# Shaping a nanobody against a winged helix protein

A proline at the start of a helix, with an aspartate and a leucine just before it, marks this site on a winged helix DNA-binding domain-containing protein from Actinomycetes. Another helix adds mostly nonpolar side chains alongside.

Target: MSVTEPTADALPQLEQLLLDPTRLTIVSLVSATNWCEFAFVRANAQLSDSALSKQLTTLGGAGLVEIRKGYVGRRPRTWVRATPAGRERLRTHLAGLQQIADRAQQAAAGLPDDDTDPGTGTSAS

Starting nanobody: QVQLVESGGGVVQPGRSLRLSCAASGSISNIVLMGWYRQAPGKQRELVASITSGDSYTNYADSVKGRFTISRDNSKNTMYLQMNSLKPEDTAVYYCYALQMTRTISGFRLADIYWGQGTQVTVSS

Here is the predicted structure of the unmutated complex.
Amino acid sequence: MSVTEPTADALPQLEQLLLDPTRLTIVSLVSATNWCEFAFVRANAQLSDSALSKQLTTLGGAGLVEIRKGYVGRRPRTWVRATPAGRERLRTHLAGLQQIADRAQQAAAGLPDDDTDPGTGTSAS
Amino acid sequence: QVQLVESGGGVVQPGRSLRLSCAASGSISNIVLMGWYRQAPGKQRELVASITSGDSYTNYADSVKGRFTISRDNSKNTMYLQMNSLKPEDTAVYYCYALQMTRTISGFRLADIYWGQGTQVTVSS
């Protein structure tokens, strides 16, 4: 009922932390499988050890990922997975982004169409 | 593939303004989020601002809120960052990024992230 926010087309709730492309990459990677080793996540996110560790601490504190520390032999190892809530929040976030994009495309398609002759891009749905 | 080209960087005195541009080209369908990252010498990369498709949602880092404004011109596939009241702490390489949503093979939606080459902003007295 606020005049400033249309109720029928209210914006979907987005995850503030996942608007950062680095964090989105990390959560997406670890959501696609069960436990991922730190080194696998680091390589695919193209981060340093310290940068990834900081990101995992932030994501873990928000409940998006779970961090497990242990050993393989005498060597320390760190594993990461998305929590069940993290997977759902990621899915909802991505769906929200797509919904916003779809609404923007629908608004553009509703603009006045005069007799336009471009070979591509303006009349395709 | 998406190509992103930044422009508008430069050297300015504290308190002055700059406007950065990021033009997207190539296979640009379904870009759902664009934004700016920055990296100062010796520091970690940080998200500066992001904007959804259709400009219905914007997000800013606390350090730039109230001074920086992100916007899009969908007709030119170009995103802008208006940077007012610049401080020496804003000195960094600024990178634009774009998030493109893709169809999933396993039902899990994946996002591809594209980065520009970076443009230098230097604020010095």

All structures and outcomes here come from computation, not experiment. Each mutant is made from, and compared with, the best design so far, called the reference. Substitutions are always in the binder, and numbering is sequential along each chain rather than following an antibody scheme.

## Mutant 1

Q: In CDR2, binder S53 rests against target A101 and G54 grazes target A104. Could S to I at position 53 with G to V at position 54 give a tighter predicted hold?

A: No, the predicted hold is far looser, and no reliable pose emerges. Two branched side chains may crowd a loop lying so close to the helix.

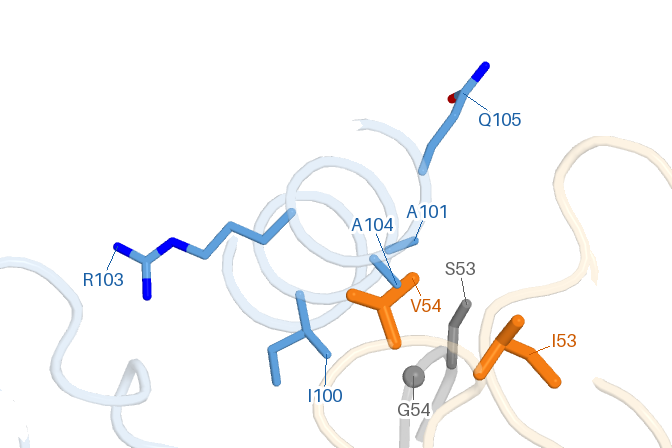
S to I at position 53 and G to V at position 54, laid onto the reference pose near target A101 and A104, with old side chains gray, new ones orange and target residues blue. Dashes in these pictures mark polar contacts in a single prediction; some don't hold up in repeat predictions, and the text doesn't count them.

## Mutant 2

Q: In CDR1, binder N30 hydrogen-bonds to target Q98. Does the mutant with N to G at position 30 retain less predicted affinity than the reference?

A: Yes, it is predicted to retain less. Glycine makes no lasting contact, and binder Q44, Y57 and L99 lose their links to target A51, Q16 and L24, respectively. The amide probably helps hold the binder in place.

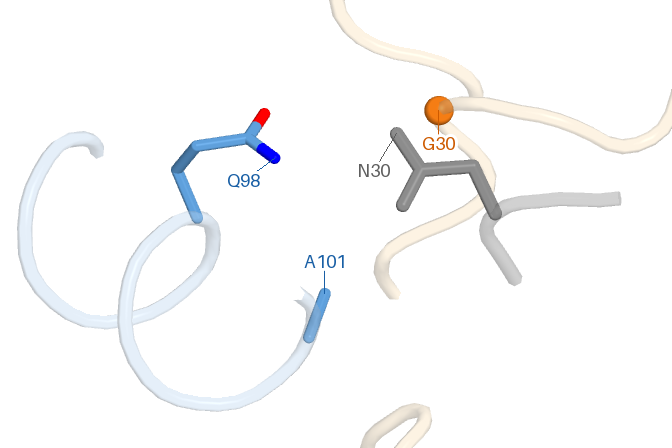
N to G at position 30, near target Q98 and A101.

## Mutant 3

Q: In CDR3, binder M101 lies against target L94, and I113 against target P21. Can M to L at position 101 with I to V at position 113 be regarded as beneficial for predicted binding?

A: Yes, the pair is predicted to help, and this mutant becomes the reference. Binder L101 still meets target L94, while V113 only brushes target P21 and T25. The less flexible leucine may suit this nonpolar patch, but neither substitution is tested alone.

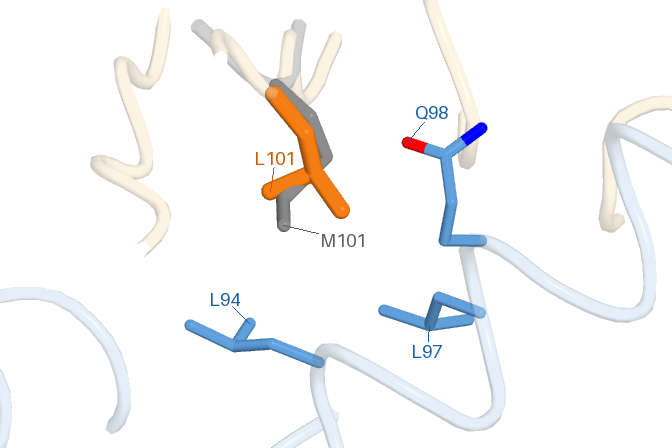
M to L at position 101, beside target L94, L97 and Q98.

## Mutant 4

Q: Binder L101 contacts target L94, and R109, also in CDR3, now leans on target Q98. Could L to F at position 101 with R to H at position 109 tighten the modelled hold?

A: No, the modelled hold is looser. Binder F101 reaches target L94, L97 and Q98, and H109 keeps target Q98. Binder Y57 trades target Q16 for I100 and the P12 backbone, V32 loses target A101, and Y97 loses its hydrogen bond to the target L19 backbone. The new rings may nudge the binder out of position.

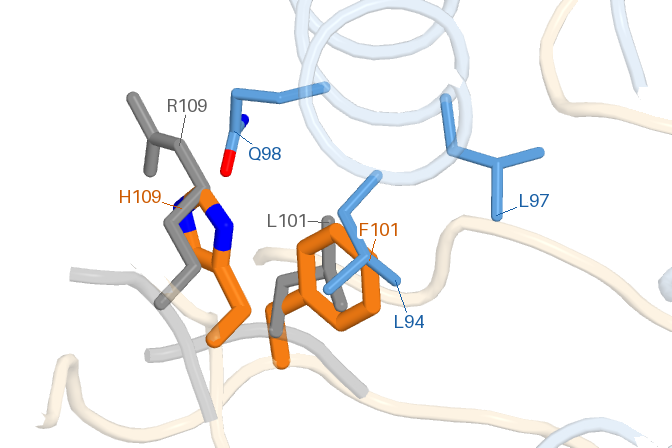
L to F at position 101 and R to H at position 109, near target L94, L97 and Q98.

## Mutant 5

Q: Binder S50 grazes target L19, S53 meets target A101, and L101 meets target L94. Binder Y57 lies on target L14 and L19 and hydrogen-bonds to Q16. Is less affinity predicted with S to G at position 50, S to D at position 53, Y to M at position 57 and L to K at position 101?

A: Yes, far less is predicted, with no dependable pose. Two charges facing nonpolar surface and the loss of an aromatic ring are all plausible causes.

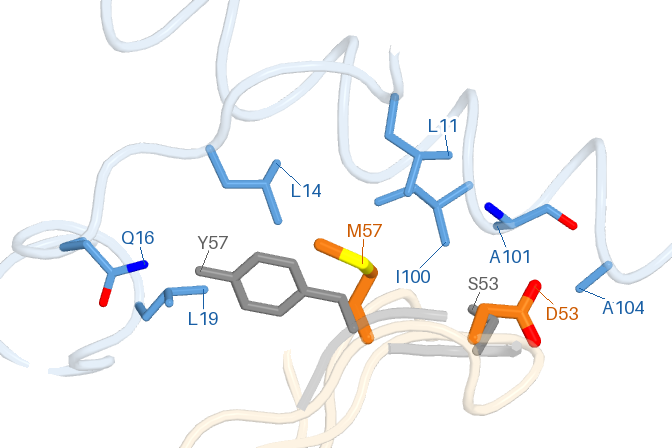
Y to M at position 57 and S to D at position 53, laid onto the reference pose near target L14, Q16, L19 and A101.

## Mutant 6

Q: Binder S50 skims target L19, S56 skims target L11 and I100, and L101 contacts target L94. Binder Y97, in CDR3, rests on target P21 and hydrogen-bonds to the L19 backbone. Does predicted engagement benefit from S to T at position 50, S to N at position 56, Y to R at position 97 and L to N at position 101?

A: No, the set is predicted to be highly detrimental, and its placement is uncertain. Polar replacements at 97 and 101 may suit proline and leucine partners poorly, though no single cause is isolated.

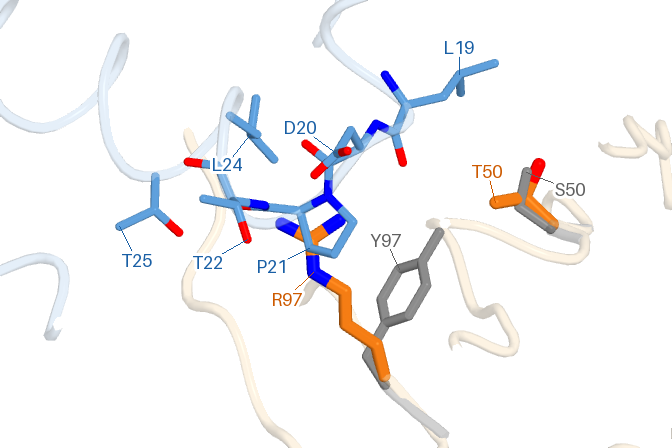
Y to R at position 97 and S to T at position 50, laid onto the reference pose near target L19, D20 and P21.

## Mutant 7

Q: Binder L101 sits against target L94. Could L to F at position 101, on its own, give a tighter predicted hold?

A: No, the predicted hold is far looser. The ring touches target L94, L97 and Q98, and binder F108 gains target S31. Binder Y57 again exchanges target Q16 for P12 and I100. The added contacts do not explain the loss, but the ring may be too bulky to seat comfortably.

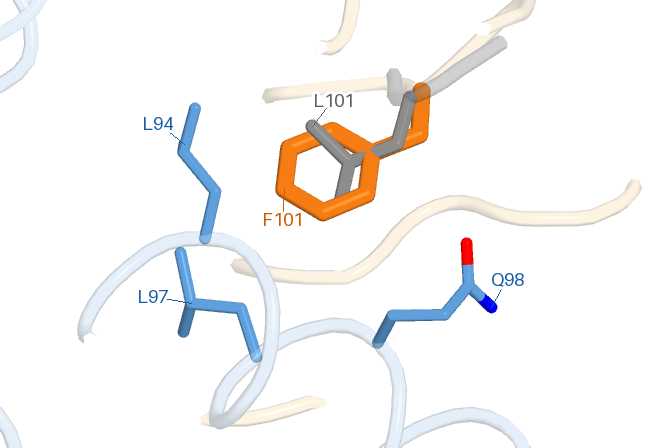
L to F at position 101, beside target L94, L97 and Q98.

## Mutant 8

Q: Binder L33, in CDR1, contacts target L19, and L101 contacts target L94. Does the mutant with L to V at position 33 and L to E at position 101 retain less computed affinity?

A: Yes, computed affinity falls sharply, and no convincing pose is found. Valine may fall short of target L19, and glutamate may be costly to bury against a leucine.

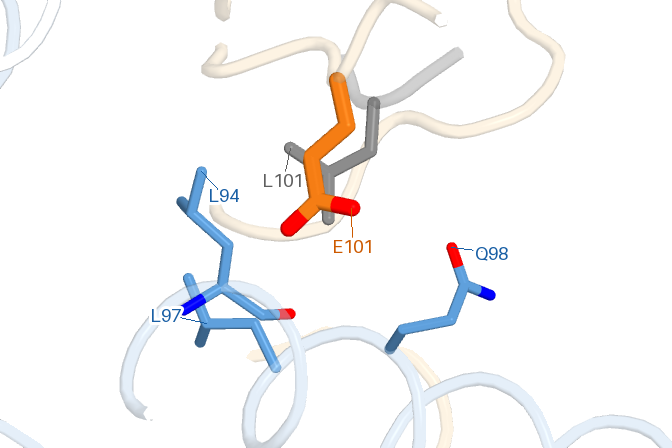
L to E at position 101, laid onto the reference pose near target L94, L97 and Q98.

## Mutant 9

Q: In the current reference, binder N30 hydrogen-bonds to target Q98. Can N to G at position 30 be regarded as beneficial for predicted binding here?

A: No, it is predicted to be detrimental. Glycine again makes no lasting contact, and binder Y57 loses its hydrogen bond to target Q16. The same outcome in two backgrounds suggests that the asparagine is a useful anchor.

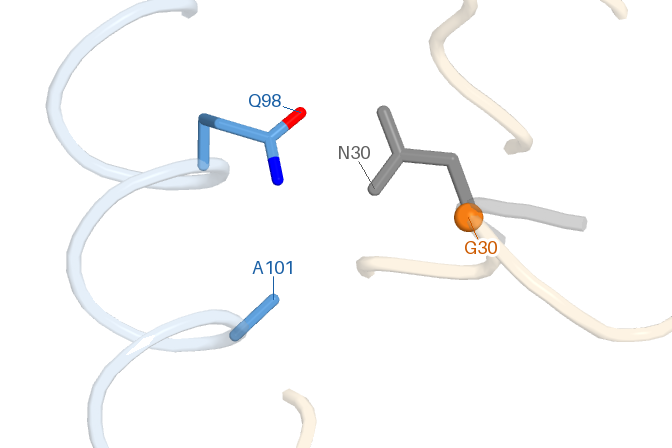
N to G at position 30, near target Q98 and A101.

## Mutant 10

Q: Binder L33 and L101 rest on target L19 and L94, respectively. Could L to N at position 33 with L to Y at position 101 strengthen the modelled hold?

A: No, the modelled hold is much weaker, and the pose is unreliable. Asparagine is a poor partner for leucine, and tyrosine may share phenylalanine's apparent problem of bulk.

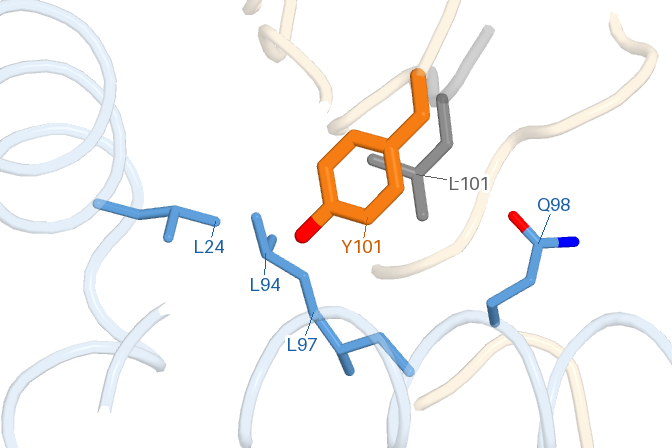
L to Y at position 101, near target L24, L94, L97 and Q98.

## Mutant 11

Q: Binder F108, in CDR3, has no persistent contact with the target. Does the mutant with F to E at position 108 retain less predicted affinity?

A: No, it is predicted to hold more, and it becomes the reference. Glutamate also stays clear of the target, but neighbouring R109 gains target A95. The effect seems indirect, perhaps because a water-friendly side chain lets the loop settle differently.

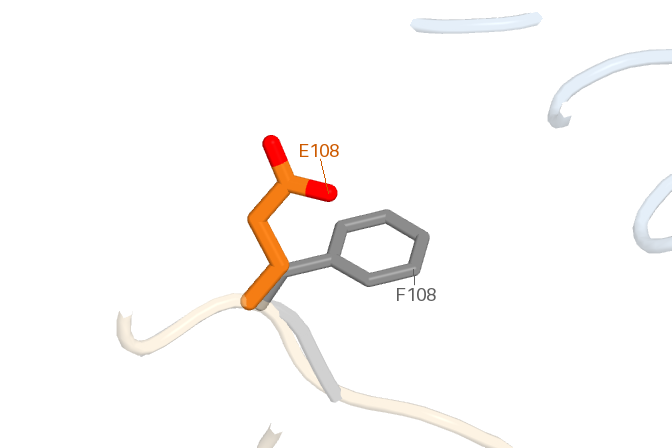
F to E at position 108, with no target residue close enough to draw.

## Mutant 12

Q: Binder S53 meets target A101, S56 grazes target L11 and I100, L99 meets target L24, and R109 lies on target L94 and A95. Does predicted engagement benefit from S to A at position 53, S to V at position 56, L to V at position 99 and R to L at position 109?

A: Yes, the set is predicted to be beneficial, and all four carry forward. Binder A53 and V99 keep their partners, V56 settles against target L11 and I100, and L109 adds target Q98, although V113 eases away from target P21. Better nonpolar matching probably helps, but the credit cannot be divided.

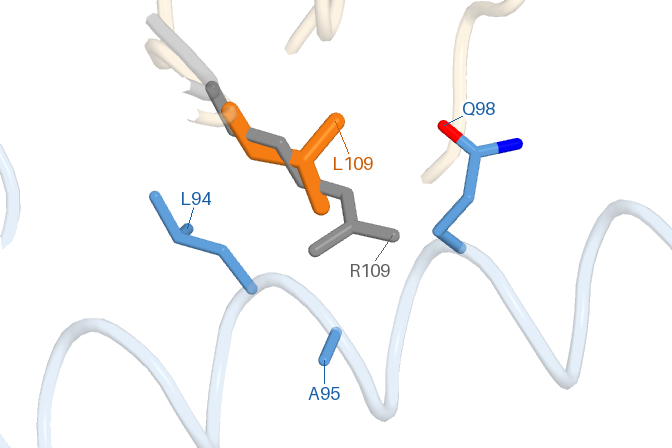
R to L at position 109, beside target L94, A95 and Q98.

## Mutant 13

Q: Binder Y57 now hydrogen-bonds to the target P12 backbone and lies on L14 and I100. Binder L101 and L109 both contact target L94 and Q98, with L109 also reaching A95, while V113 skims target P21, L24 and T25. Could Y to H at position 57, L to F at position 101, L to D at position 109 and V to Y at position 113 tighten the predicted hold?

A: No, the predicted hold is far looser, with no trustworthy pose. F101 has already fared badly alone, and an aspartate facing nonpolar surface may add to the cost.

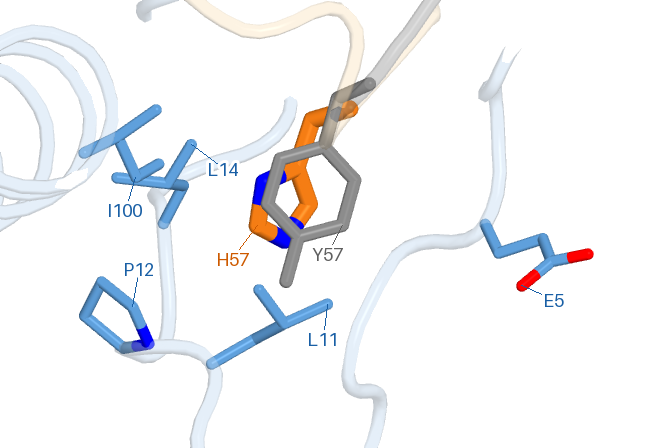
Y to H at position 57, laid onto the reference pose near target P12, L14 and I100.

## Mutant 14

Q: In CDR2, binder V56 contacts target L11 and I100, and N59 contacts target L19. Is less affinity predicted with V to L at position 56 and N to T at position 59?

A: No, predicted affinity is about the same, and the reference stands. Binder L56 keeps only target I100, and T59 just brushes target Q16 and L19. This edge of the interface appears forgiving.

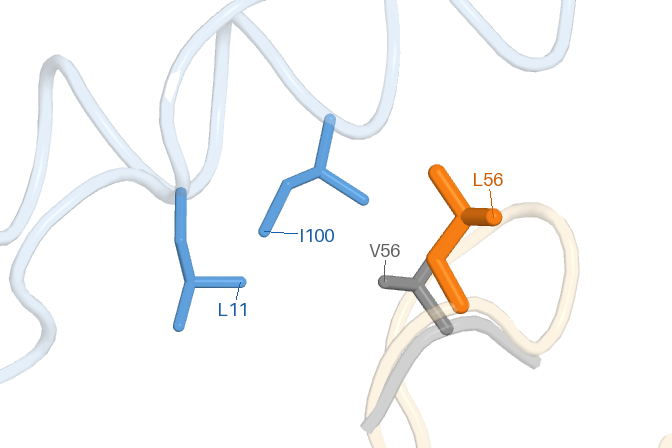
V to L at position 56, near target L11 and I100.

## Mutant 15

Q: Binder Y97 rests on target P21. Can Y to L at position 97 be regarded as beneficial for predicted binding?

A: No, it is predicted to be strongly detrimental. Leucine still touches target P21, but framework Y37 no longer lies against target D20. Aromatic rings stack well on proline, and this one may also brace the neighbouring contacts.

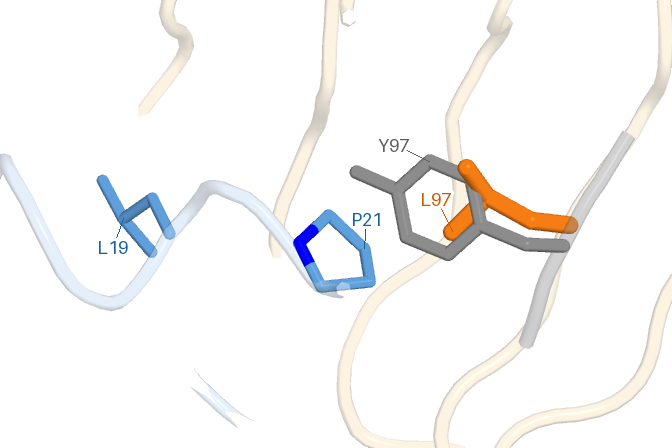
Y to L at position 97, beside target L19 and P21.

## Mutant 16

Q: Binder N59 contacts target L19, and R103, in CDR3, grazes target Q98. Could N to F at position 59 with R to A at position 103 give a tighter modelled hold?

A: No, the modelled hold stays similar, and the reference is unchanged. Binder F59 keeps target L19, while A103 makes no lasting contact. Neither position seems demanding, though opposing effects could cancel.

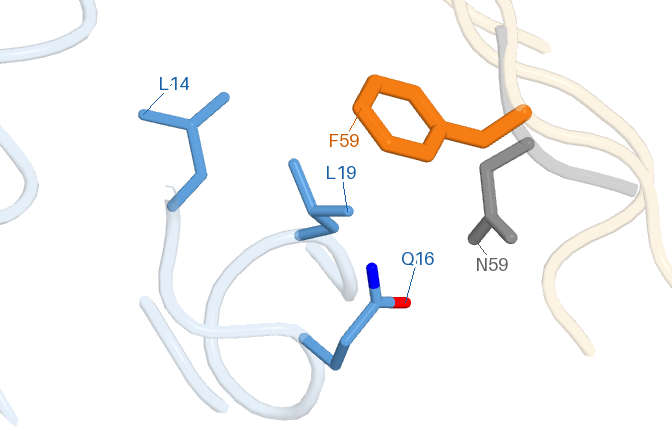
N to F at position 59, near target L14, Q16 and L19.

## What the predictions favor

The best design is mutant 12, which also carries the substitutions of mutants 3 and 11. It is predicted to bind far better than the start, with a confidently modelled interface.

Final nanobody: QVQLVESGGGVVQPGRSLRLSCAASGSISNIVLMGWYRQAPGKQRELVASITAGDVYTNYADSVKGRFTISRDNSKNTMYLQMNSLKPEDTAVYYCYAVQLTRTISGELLADVYWGQGTQVTVSS

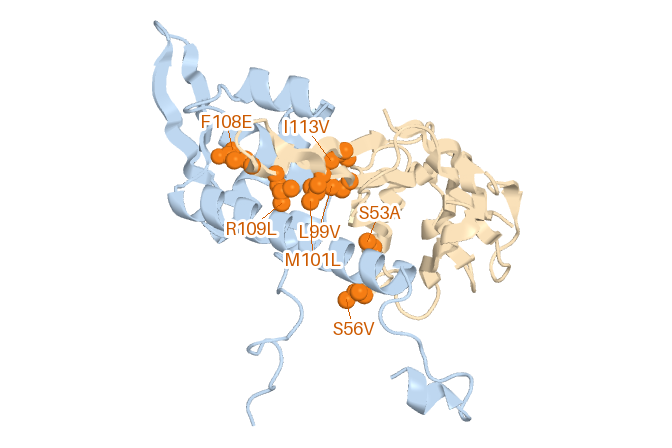
The final complex, with the target pale blue, the binder pale orange and side chains that differ from the start as orange spheres.

The predictions favor aromatic residues around target P21, especially binder Y97. Framework Y37, which hydrogen-bonds to target D20 and T22, and W115 complete this cluster, though neither is varied. Binder L33 covers target L19, Y57 spans target P12, L14 and I100, and N30 supplies a valuable hydrogen bond to target Q98.

Along the helix from target L94 to A101, the predictions favor modest nonpolar side chains: leucines at binder 101 and 109, valine at 56 and alanine at 53. Valine at 99 covers target L24. Glutamate is preferred over phenylalanine at 108, away from the target, and positions 59 and 103 appear flexible.

The clearest things to avoid are phenylalanine at 101, leucine at 97 and glycine at 30. Bulk at 53 and 54, and charged or polar replacements for L33 and L101, also look unfavorable, though that evidence comes only from combined substitutions.